# Editing a nanobody against a Verrucomicrobiota carrier domain

A methionine sat at one end of the binding site on this carrier domain-containing protein from Verrucomicrobiota, next to nonpolar helical surface, loops and several acidic side chains. The binder was a 115-residue nanobody (VHH), numbered sequentially along its chain. All structures and binding changes were computed, not measured at the bench.

Target: MTTPTKGKTETVRRLILATLPEATGDNPPIFGAGAPLDSLGLVNFLADLEYRLTEELGREIVLASDRAMSQGRSPFRDVASLTDYIVELLAE

Starting nanobody: EVQLVESGGGLVQTGDSLRLSCAASGSTLIILLMAWFRQAPGKQRELVARVTYLGRISYADFAKVRFTISRDTAKQTVYLQMSSLRPEDTAVYYCAVMLADGSYWGQGTQVTVSS

Here is the predicted structure of the unmutated complex.
Amino acid sequence: MTTPTKGKTETVRRLILATLPEATGDNPPIFGAGAPLDSLGLVNFLADLEYRLTEELGREIVLASDRAMSQGRSPFRDVASLTDYIVELLAE
Amino acid sequence: EVQLVESGGGLVQTGDSLRLSCAASGSTLIILLMAWFRQAPGKQRELVARVTYLGRISYADFAKVRFTISRDTAKQTVYLQMSSLRPEDTAVYYCAVMLADGSYWGQGTQVTVSS
């Protein structure tokens, strides 16, 4: 079943926020200056999020992908960047 | 600053094996992904193999049978065992790592496979 891009974006954003329940605002930070997670926290967050995405979408998702290496900025800095990255991963 | 040091390249004959190593240093951040890429003269850089922090491995089609990637997490080191080498494997092989803050690349190591 294919989710429309807008619905897919909203689903991905919801799952990210569910994995980061203390996050507030339109674009909560995840990692970096002023953000809630350190490096180990990010690893645990990504593992939990992969599990949630797999369960919700019915397909295996690997967030630490070589596709992130082609981007100019880390996709893990904030919710908006991570949402866009995951939507791109799902587009095939 | 993250530094990546590749080693193990060289000139070999068709059918030979080589083991590439790449040691990462200079950051306290956890490495999310370690990968090998290669670039032959006049061609685009291409993925050879990758391994994630959870141990998930993926190979390019050309590497599936003949190459093996492995990781020593304690040493922050990734390896590429290349077997049954062919002249078309001639390239500069690059180590790359992904951290939470971005990606970092080694200077590359030359692998040359003669007939």

Initially, the nanobody's CDR1 lay against target Ser39, Val43 and Phe76, CDR2 reached the target's acidic residues, and CDR3 covered target Met69. Each round edited the best design so far and was compared with it.

## Round 1: L32G

Entry for L32G: predicted binding deteriorated sharply. Binder Leu32, in CDR1, had packed against target Leu46 and Phe76, and with glycine no reliable complex emerged. Removing the side chain probably left this hydrophobic patch unfilled.

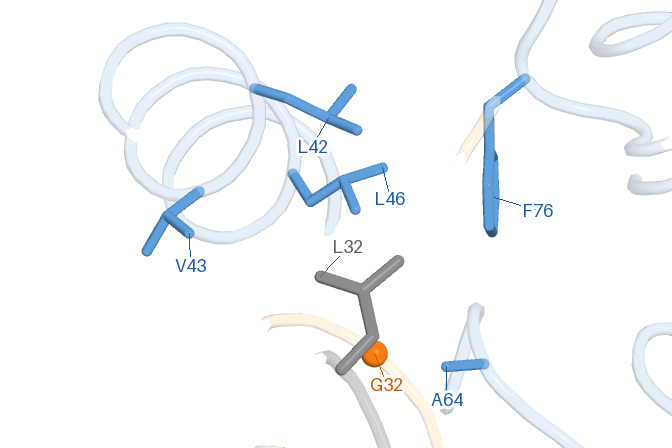
L32G near target Leu46 and Phe76, with the old side chain gray, the new one orange and target residues blue. Each close-up shows one of several predicted models, with close polar atoms joined by dashes; the discussion ignores those that don't recur across predictions.

## Round 2: L54F/S103Y

Predicted binding after L54F/S103Y was greatly reduced. Binder Leu54 (CDR2) had only grazed target Glu50, while binder Ser103 (CDR3) rested on target Met69. The variant could not be placed with confidence, and either bulky ring might have been responsible.

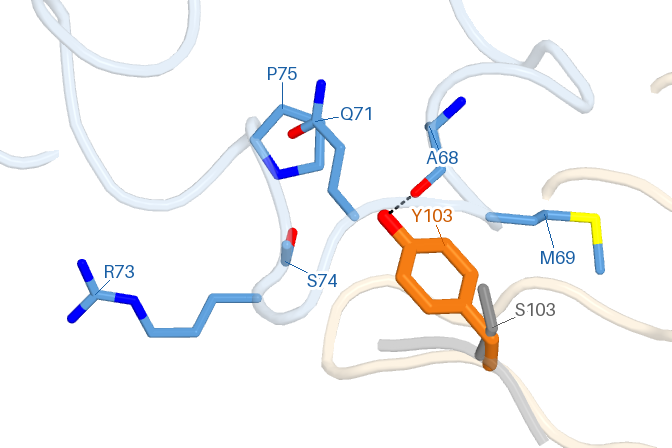
S103Y beside target Ala68, Met69 and Ser74.

## Round 3: A100G

Per the model, A100G probably boosted affinity, and it was carried forward. This CDR3 position kept its backbone hydrogen bond to target Ser74 but stopped packing on target Phe31. The contacts did not explain the gain, though glycine may have let the loop settle more comfortably.

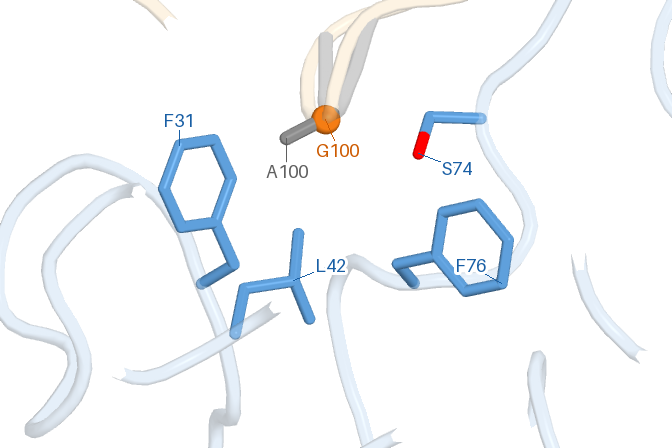
A100G near target Phe31 and Ser74.

## Round 4: Y53Q

Y53Q lowered predicted affinity. Binder Tyr53 (CDR2) had packed on target Val43 and Ala64 and hydrogen-bonded to the backbone of target Ala47. Glutamine kept only the Val43 contact. Binder Leu29 also lost its packing, and binder Ile30 its hydrogen bond to target Ser39, suggesting that a broad ring here steadied the neighboring CDR1.

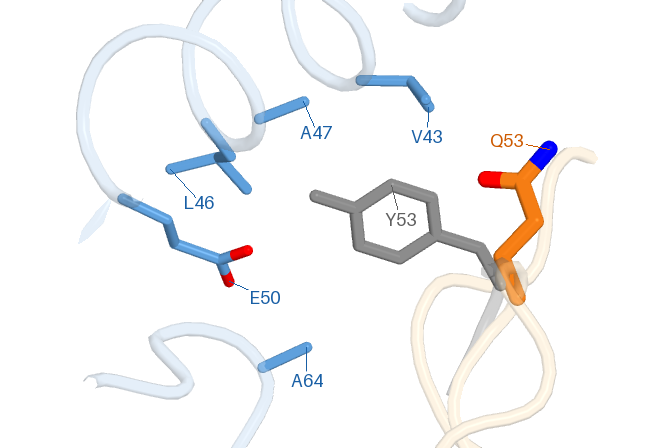
Y53Q among target Val43, Ala47 and Ala64.

## Round 5: A96D

The A96D variant seemed, in the model, to bind far less strongly. Both alanine and aspartate at this CDR3 position touched target Met69. The likely cost was burying a carboxylate against a nonpolar side chain that could not compensate for its lost water.

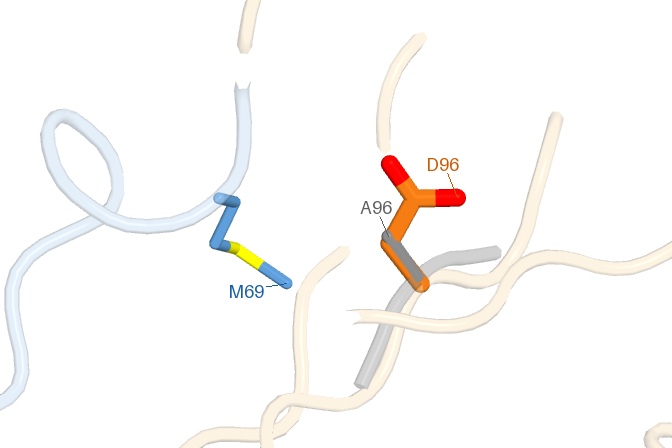
A96D beside target Met69.

## Round 6: G100A/D101M

G100A/D101M made the nanobody a much poorer predicted binder. Binder Ala100 kept the hydrogen bond to target Ser74, and both new side chains packed on target Phe31, which binder Asp101 had only brushed. Meanwhile binder Leu29 lost target Phe31 and Ser39, so CDR3 may have displaced CDR1. Undoing the helpful glycine plausibly accounted for part of the drop.

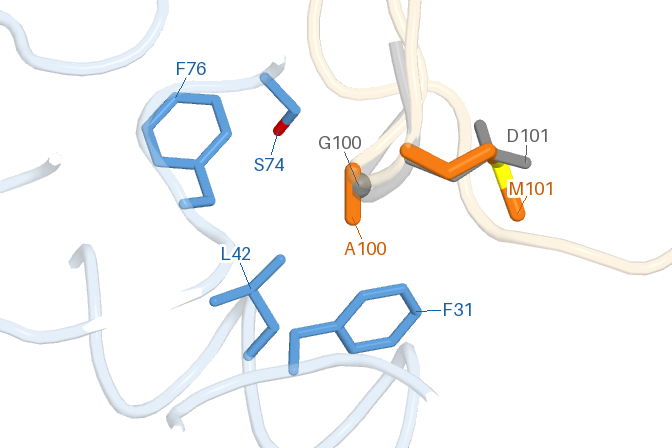
G100A/D101M near target Phe31 and Ser74.

## Round 7: I30L/V97F

Entry for I30L/V97F: modelled binding declined. In CDR1, leucine still packed on target Ser39 and Leu40 but lacked isoleucine's contact with target Val43 and its backbone hydrogen bond to Ser39. Binder Leu29 also lost Ser39. Position 97, in CDR3, stayed marginal to target Met69. The losses pointed toward I30L, although the edits were not tested separately.

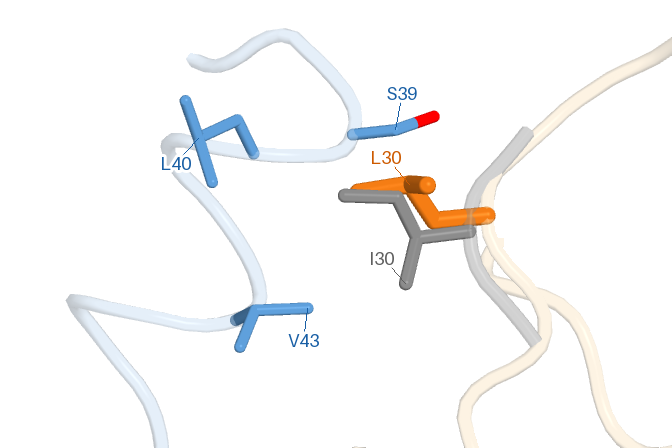
I30L against target Ser39, Leu40 and Val43.

## Round 8: I30W/G100D

Expected binding after I30W/G100D was severely reduced. Binder Ile30 and Gly100 had made backbone hydrogen bonds to target Ser39 and Ser74, respectively, and the variant gave no dependable arrangement. Tryptophan may have been too large, or aspartate unwelcome near target Phe31.

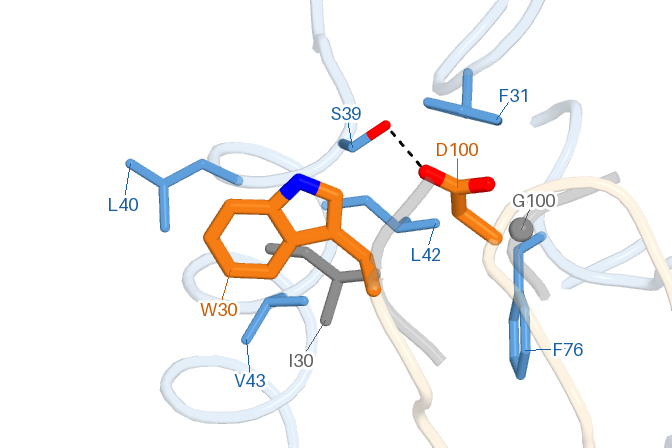
I30W/G100D near target Phe31, Ser39, Val43 and Phe76.

## Round 9: R56S

Per the model, R56S probably did little to affinity, and arginine was retained. Binder Arg56 (CDR2) had formed salt bridges with target Glu50 and Glu60, whereas serine merely skimmed target Val62. Those bridges apparently contributed little, as often happens when water competes for the charges.

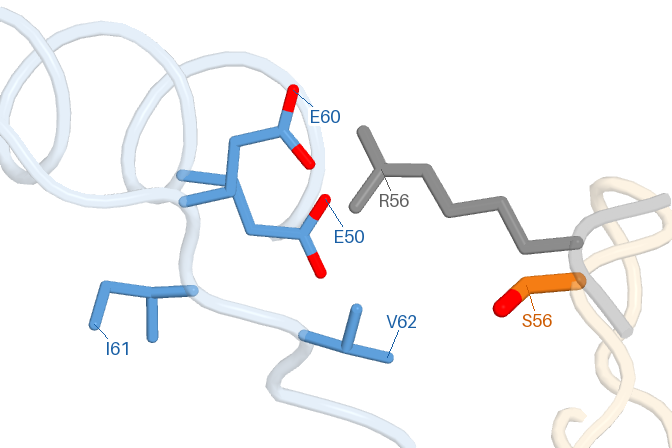
R56S near target Glu50, Glu60 and Val62.

## Round 10: L54R/S58K

L54R/S58K raised predicted affinity, and both CDR2 edits were kept. Binder Leu54 had lain at the fringe of target Ala47 and Glu50, and binder Ser58 had no stable partner. Now Arg54 formed a salt bridge with target Glu50, and Lys58 another with target Asp66. Positive charge likely suited this acidic surface, though neither edit could be credited alone.

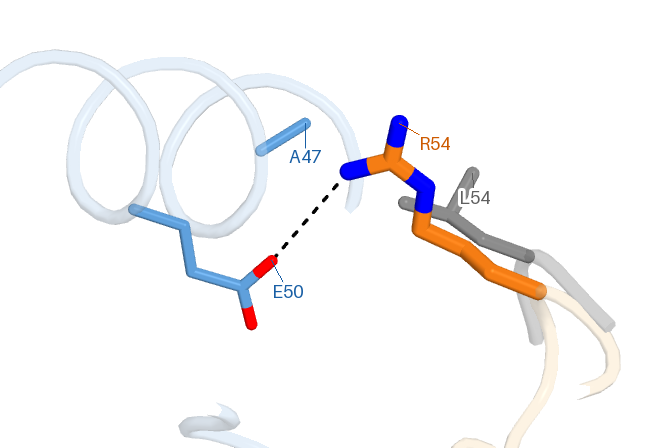
L54R beside target Ala47 and Glu50.

## Round 11: D101M/S103D

The D101M/S103D variant appeared to bind less strongly in the prediction. Binder Met101 turned a faint contact into packing on target Phe31 and Gly32, but binder Leu29 again lost Phe31. Binder Asp103 touched target Met69, as serine had. Competition for Phe31, or a charge beside methionine, could have caused the decline.

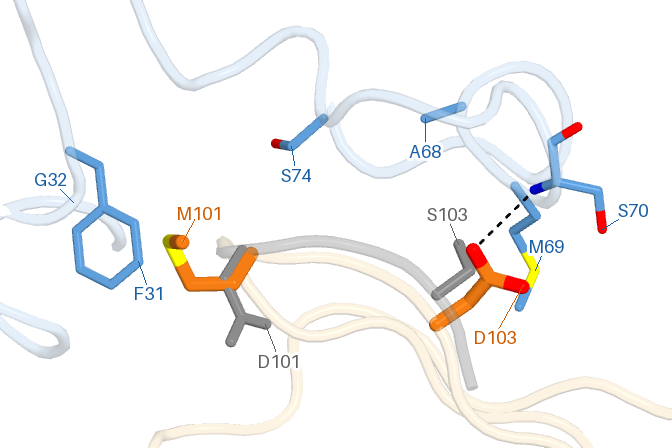
D101M/S103D near target Phe31, Gly32 and Met69.

## Round 12: D101L/S103V

D101L/S103V made the design a poorer predicted binder. Binder Leu101 took up target Phe31 while binder Leu29 released it, and binder Val103 stayed on target Met69. Binder Ala35 gained packing on Met69, and binder Tyr53 a hydrogen bond to the backbone of target Val43, to no net benefit. Hydrophobic residues at 101 seemed to trade one contact for another, though they were never tested alone.

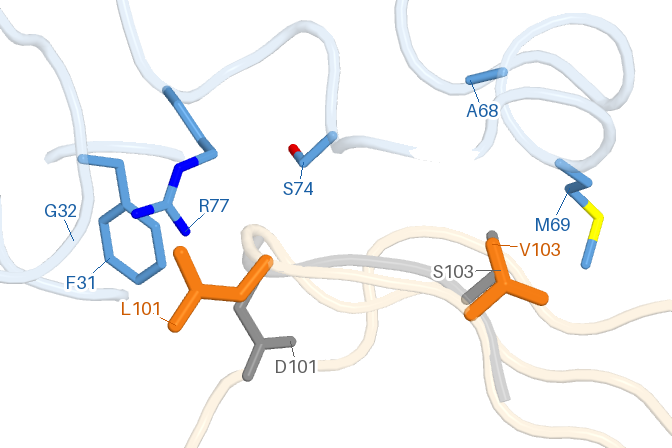
D101L/S103V near target Phe31, Met69 and Ser74.

## Round 13: L32Y/G102K

Entry for L32Y/G102K: computed binding deteriorated steeply. Binder Tyr32 kept target Phe76 but exchanged target Leu46 for Leu42 and Val43. In CDR3, Lys102 lost glycine's light touch on target Ser74. Binder Leu33 gained target Ala64, but binder Leu29 and Ile30 shed contacts, and binder Arg50 lost its salt bridge to target Asp66. An oversized ring may have shifted the interface, although lysine's share was unknown.

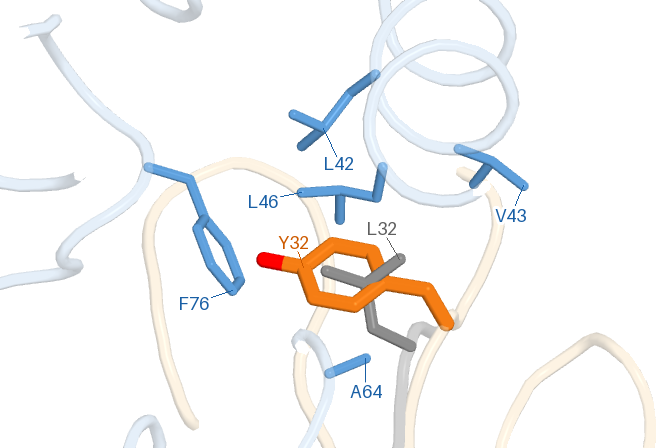
L32Y among target Leu42, Val43, Leu46 and Phe76.

## Round 14: R56F/G100Y

Predicted binding after R56F/G100Y fell a long way. Binder Phe56 kept packing on target Val62 but lost the salt bridge to target Glu60. Binder Tyr100 retained the bond to target Ser74 and added target Phe31 and Leu42, while binder Leu29 lost both its contacts. Since removing Arg56 had been tolerated earlier, crowding at 100 was the likelier cause.

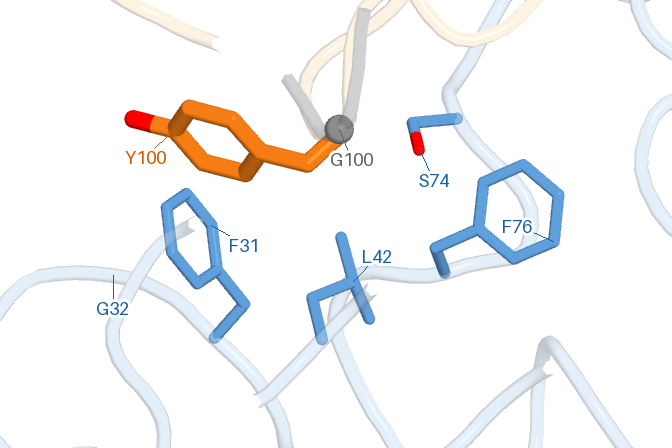
G100Y near target Phe31, Leu42 and Ser74.

## Round 15: L29H

Per the model, L29H probably left affinity about level, and it was not adopted. Histidine packed on target Phe31 and Ser39 just as leucine had, suggesting that this CDR1 position accepted a more polar side chain.

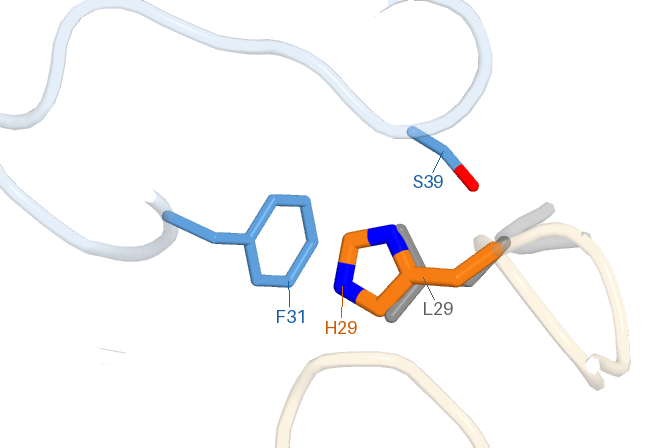
L29H beside target Phe31 and Ser39.

## Round 16: L33M/M98L

L33M/M98L increased predicted affinity, and the pair was carried forward. In CDR1, Met33 kept leucine's contacts with target Ser65 and Met69 and added target Ala64 and Asp66. In CDR3, Leu98 preserved methionine's packing on target Ala64, Ala68, Met69 and Phe76. Framework Trp105 of the binder also reached Met69. Together, the flexible methionine and branched leucine probably fitted this surface more snugly.

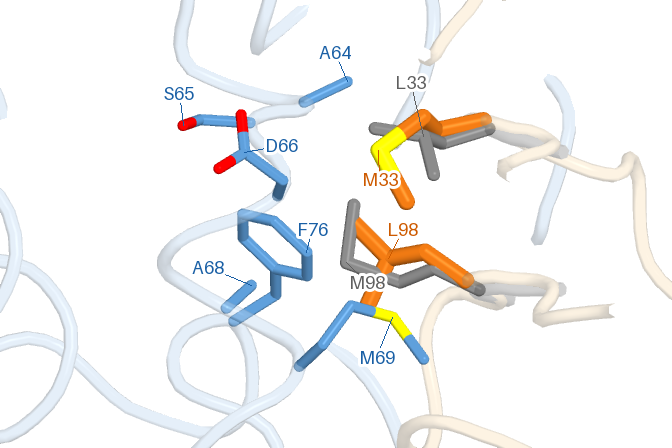
L33M/M98L around target Ala64, Asp66, Met69 and Phe76.

## Round 17: L29D/G102E

The L29D/G102E variant was predicted to bind about as strongly, and it was set aside. Binder position 29 moved from target Phe31 to Ser39, while binder Glu102 only skirted target Gly72, Ser74 and Arg77. Binder Leu99 and Asp101 gained backbone hydrogen bonds with Ser74, and Asp101 packed on Phe31. These gains may have offset the loss, which also suggested that Leu29's contact was not essential in itself.

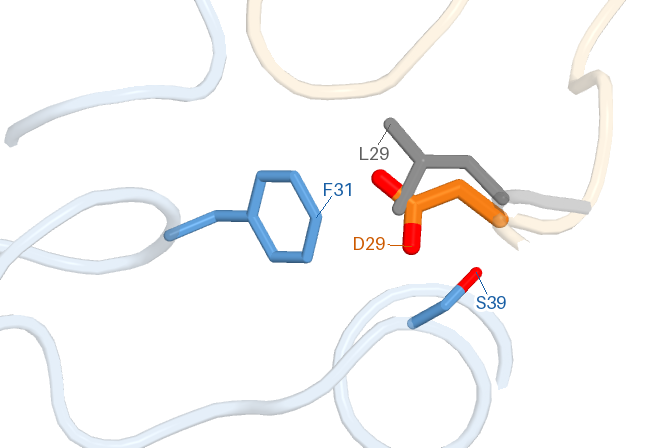
L29D near target Phe31 and Ser39.

## Round 18: Y53W

Y53W gave a roughly equivalent predicted binder, so tyrosine stayed. Tryptophan kept target Val43 and exchanged target Ala64 for Ala47. Unlike glutamine, it apparently supplied enough aromatic surface to cover this helix.

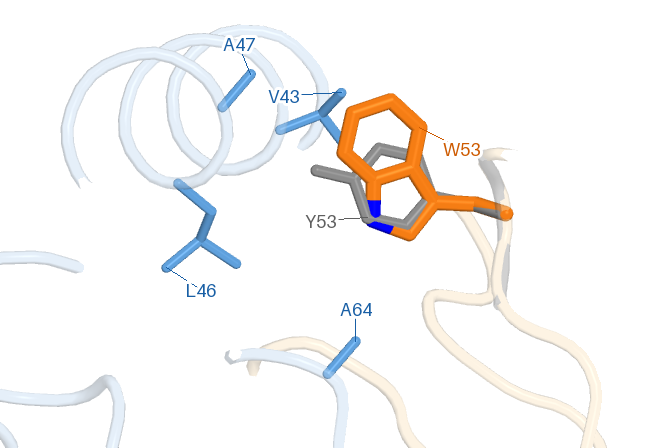
Y53W among target Val43, Ala47 and Ala64.

## The best design and what the target favored

The best design came from round 16 and carried L33M/L54R/S58K/M98L/A100G. It had a confidently modelled interface and was predicted to bind far better than the starting nanobody.

Final nanobody: EVQLVESGGGLVQTGDSLRLSCAASGSTLIILMMAWFRQAPGKQRELVARVTYRGRIKYADFAKVRFTISRDTAKQTVYLQMSSLRPEDTAVYYCAVLLGDGSYWGQGTQVTVSS

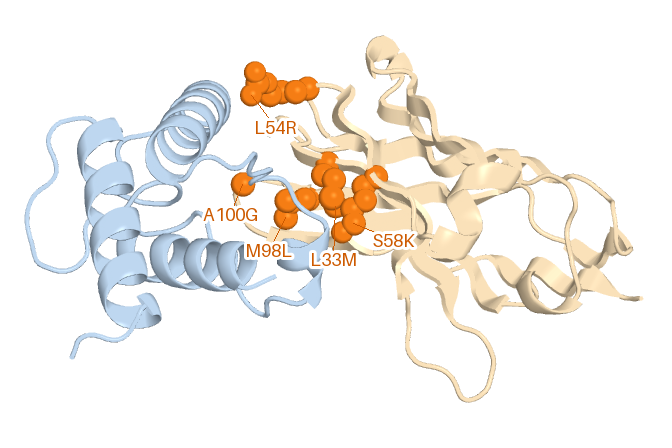
The final complex, with the target pale blue, the binder pale orange and side chains that differ from the start as orange spheres.

The predictions favored closely fitted nonpolar packing. Binder Leu32 suited target Leu46 and Phe76, Ile30 suited the helix bearing target Ser39 and Val43, and position 53 did best with a large aromatic. Around target Met69, they favored binder Met33 and Leu98 as a pair, with a small, uncharged Ala96. Glycine was preferred at binder position 100, whose backbone bonded to target Ser74.

On the acidic side, the predictions favored binder Arg54 and Lys58 together, facing target Glu50 and Asp66, alongside the existing Arg50 bridge to Asp66. Binder positions 29 and 56 were more forgiving.

They argued against emptying position 32 or burying a charge at 96 and, less certainly because those edits came in pairs, against bulk at 30, 32 or 100 and hydrophobic residues at 101. Extra contacts alone did not ensure better predicted binding, particularly when they came with losses in CDR1.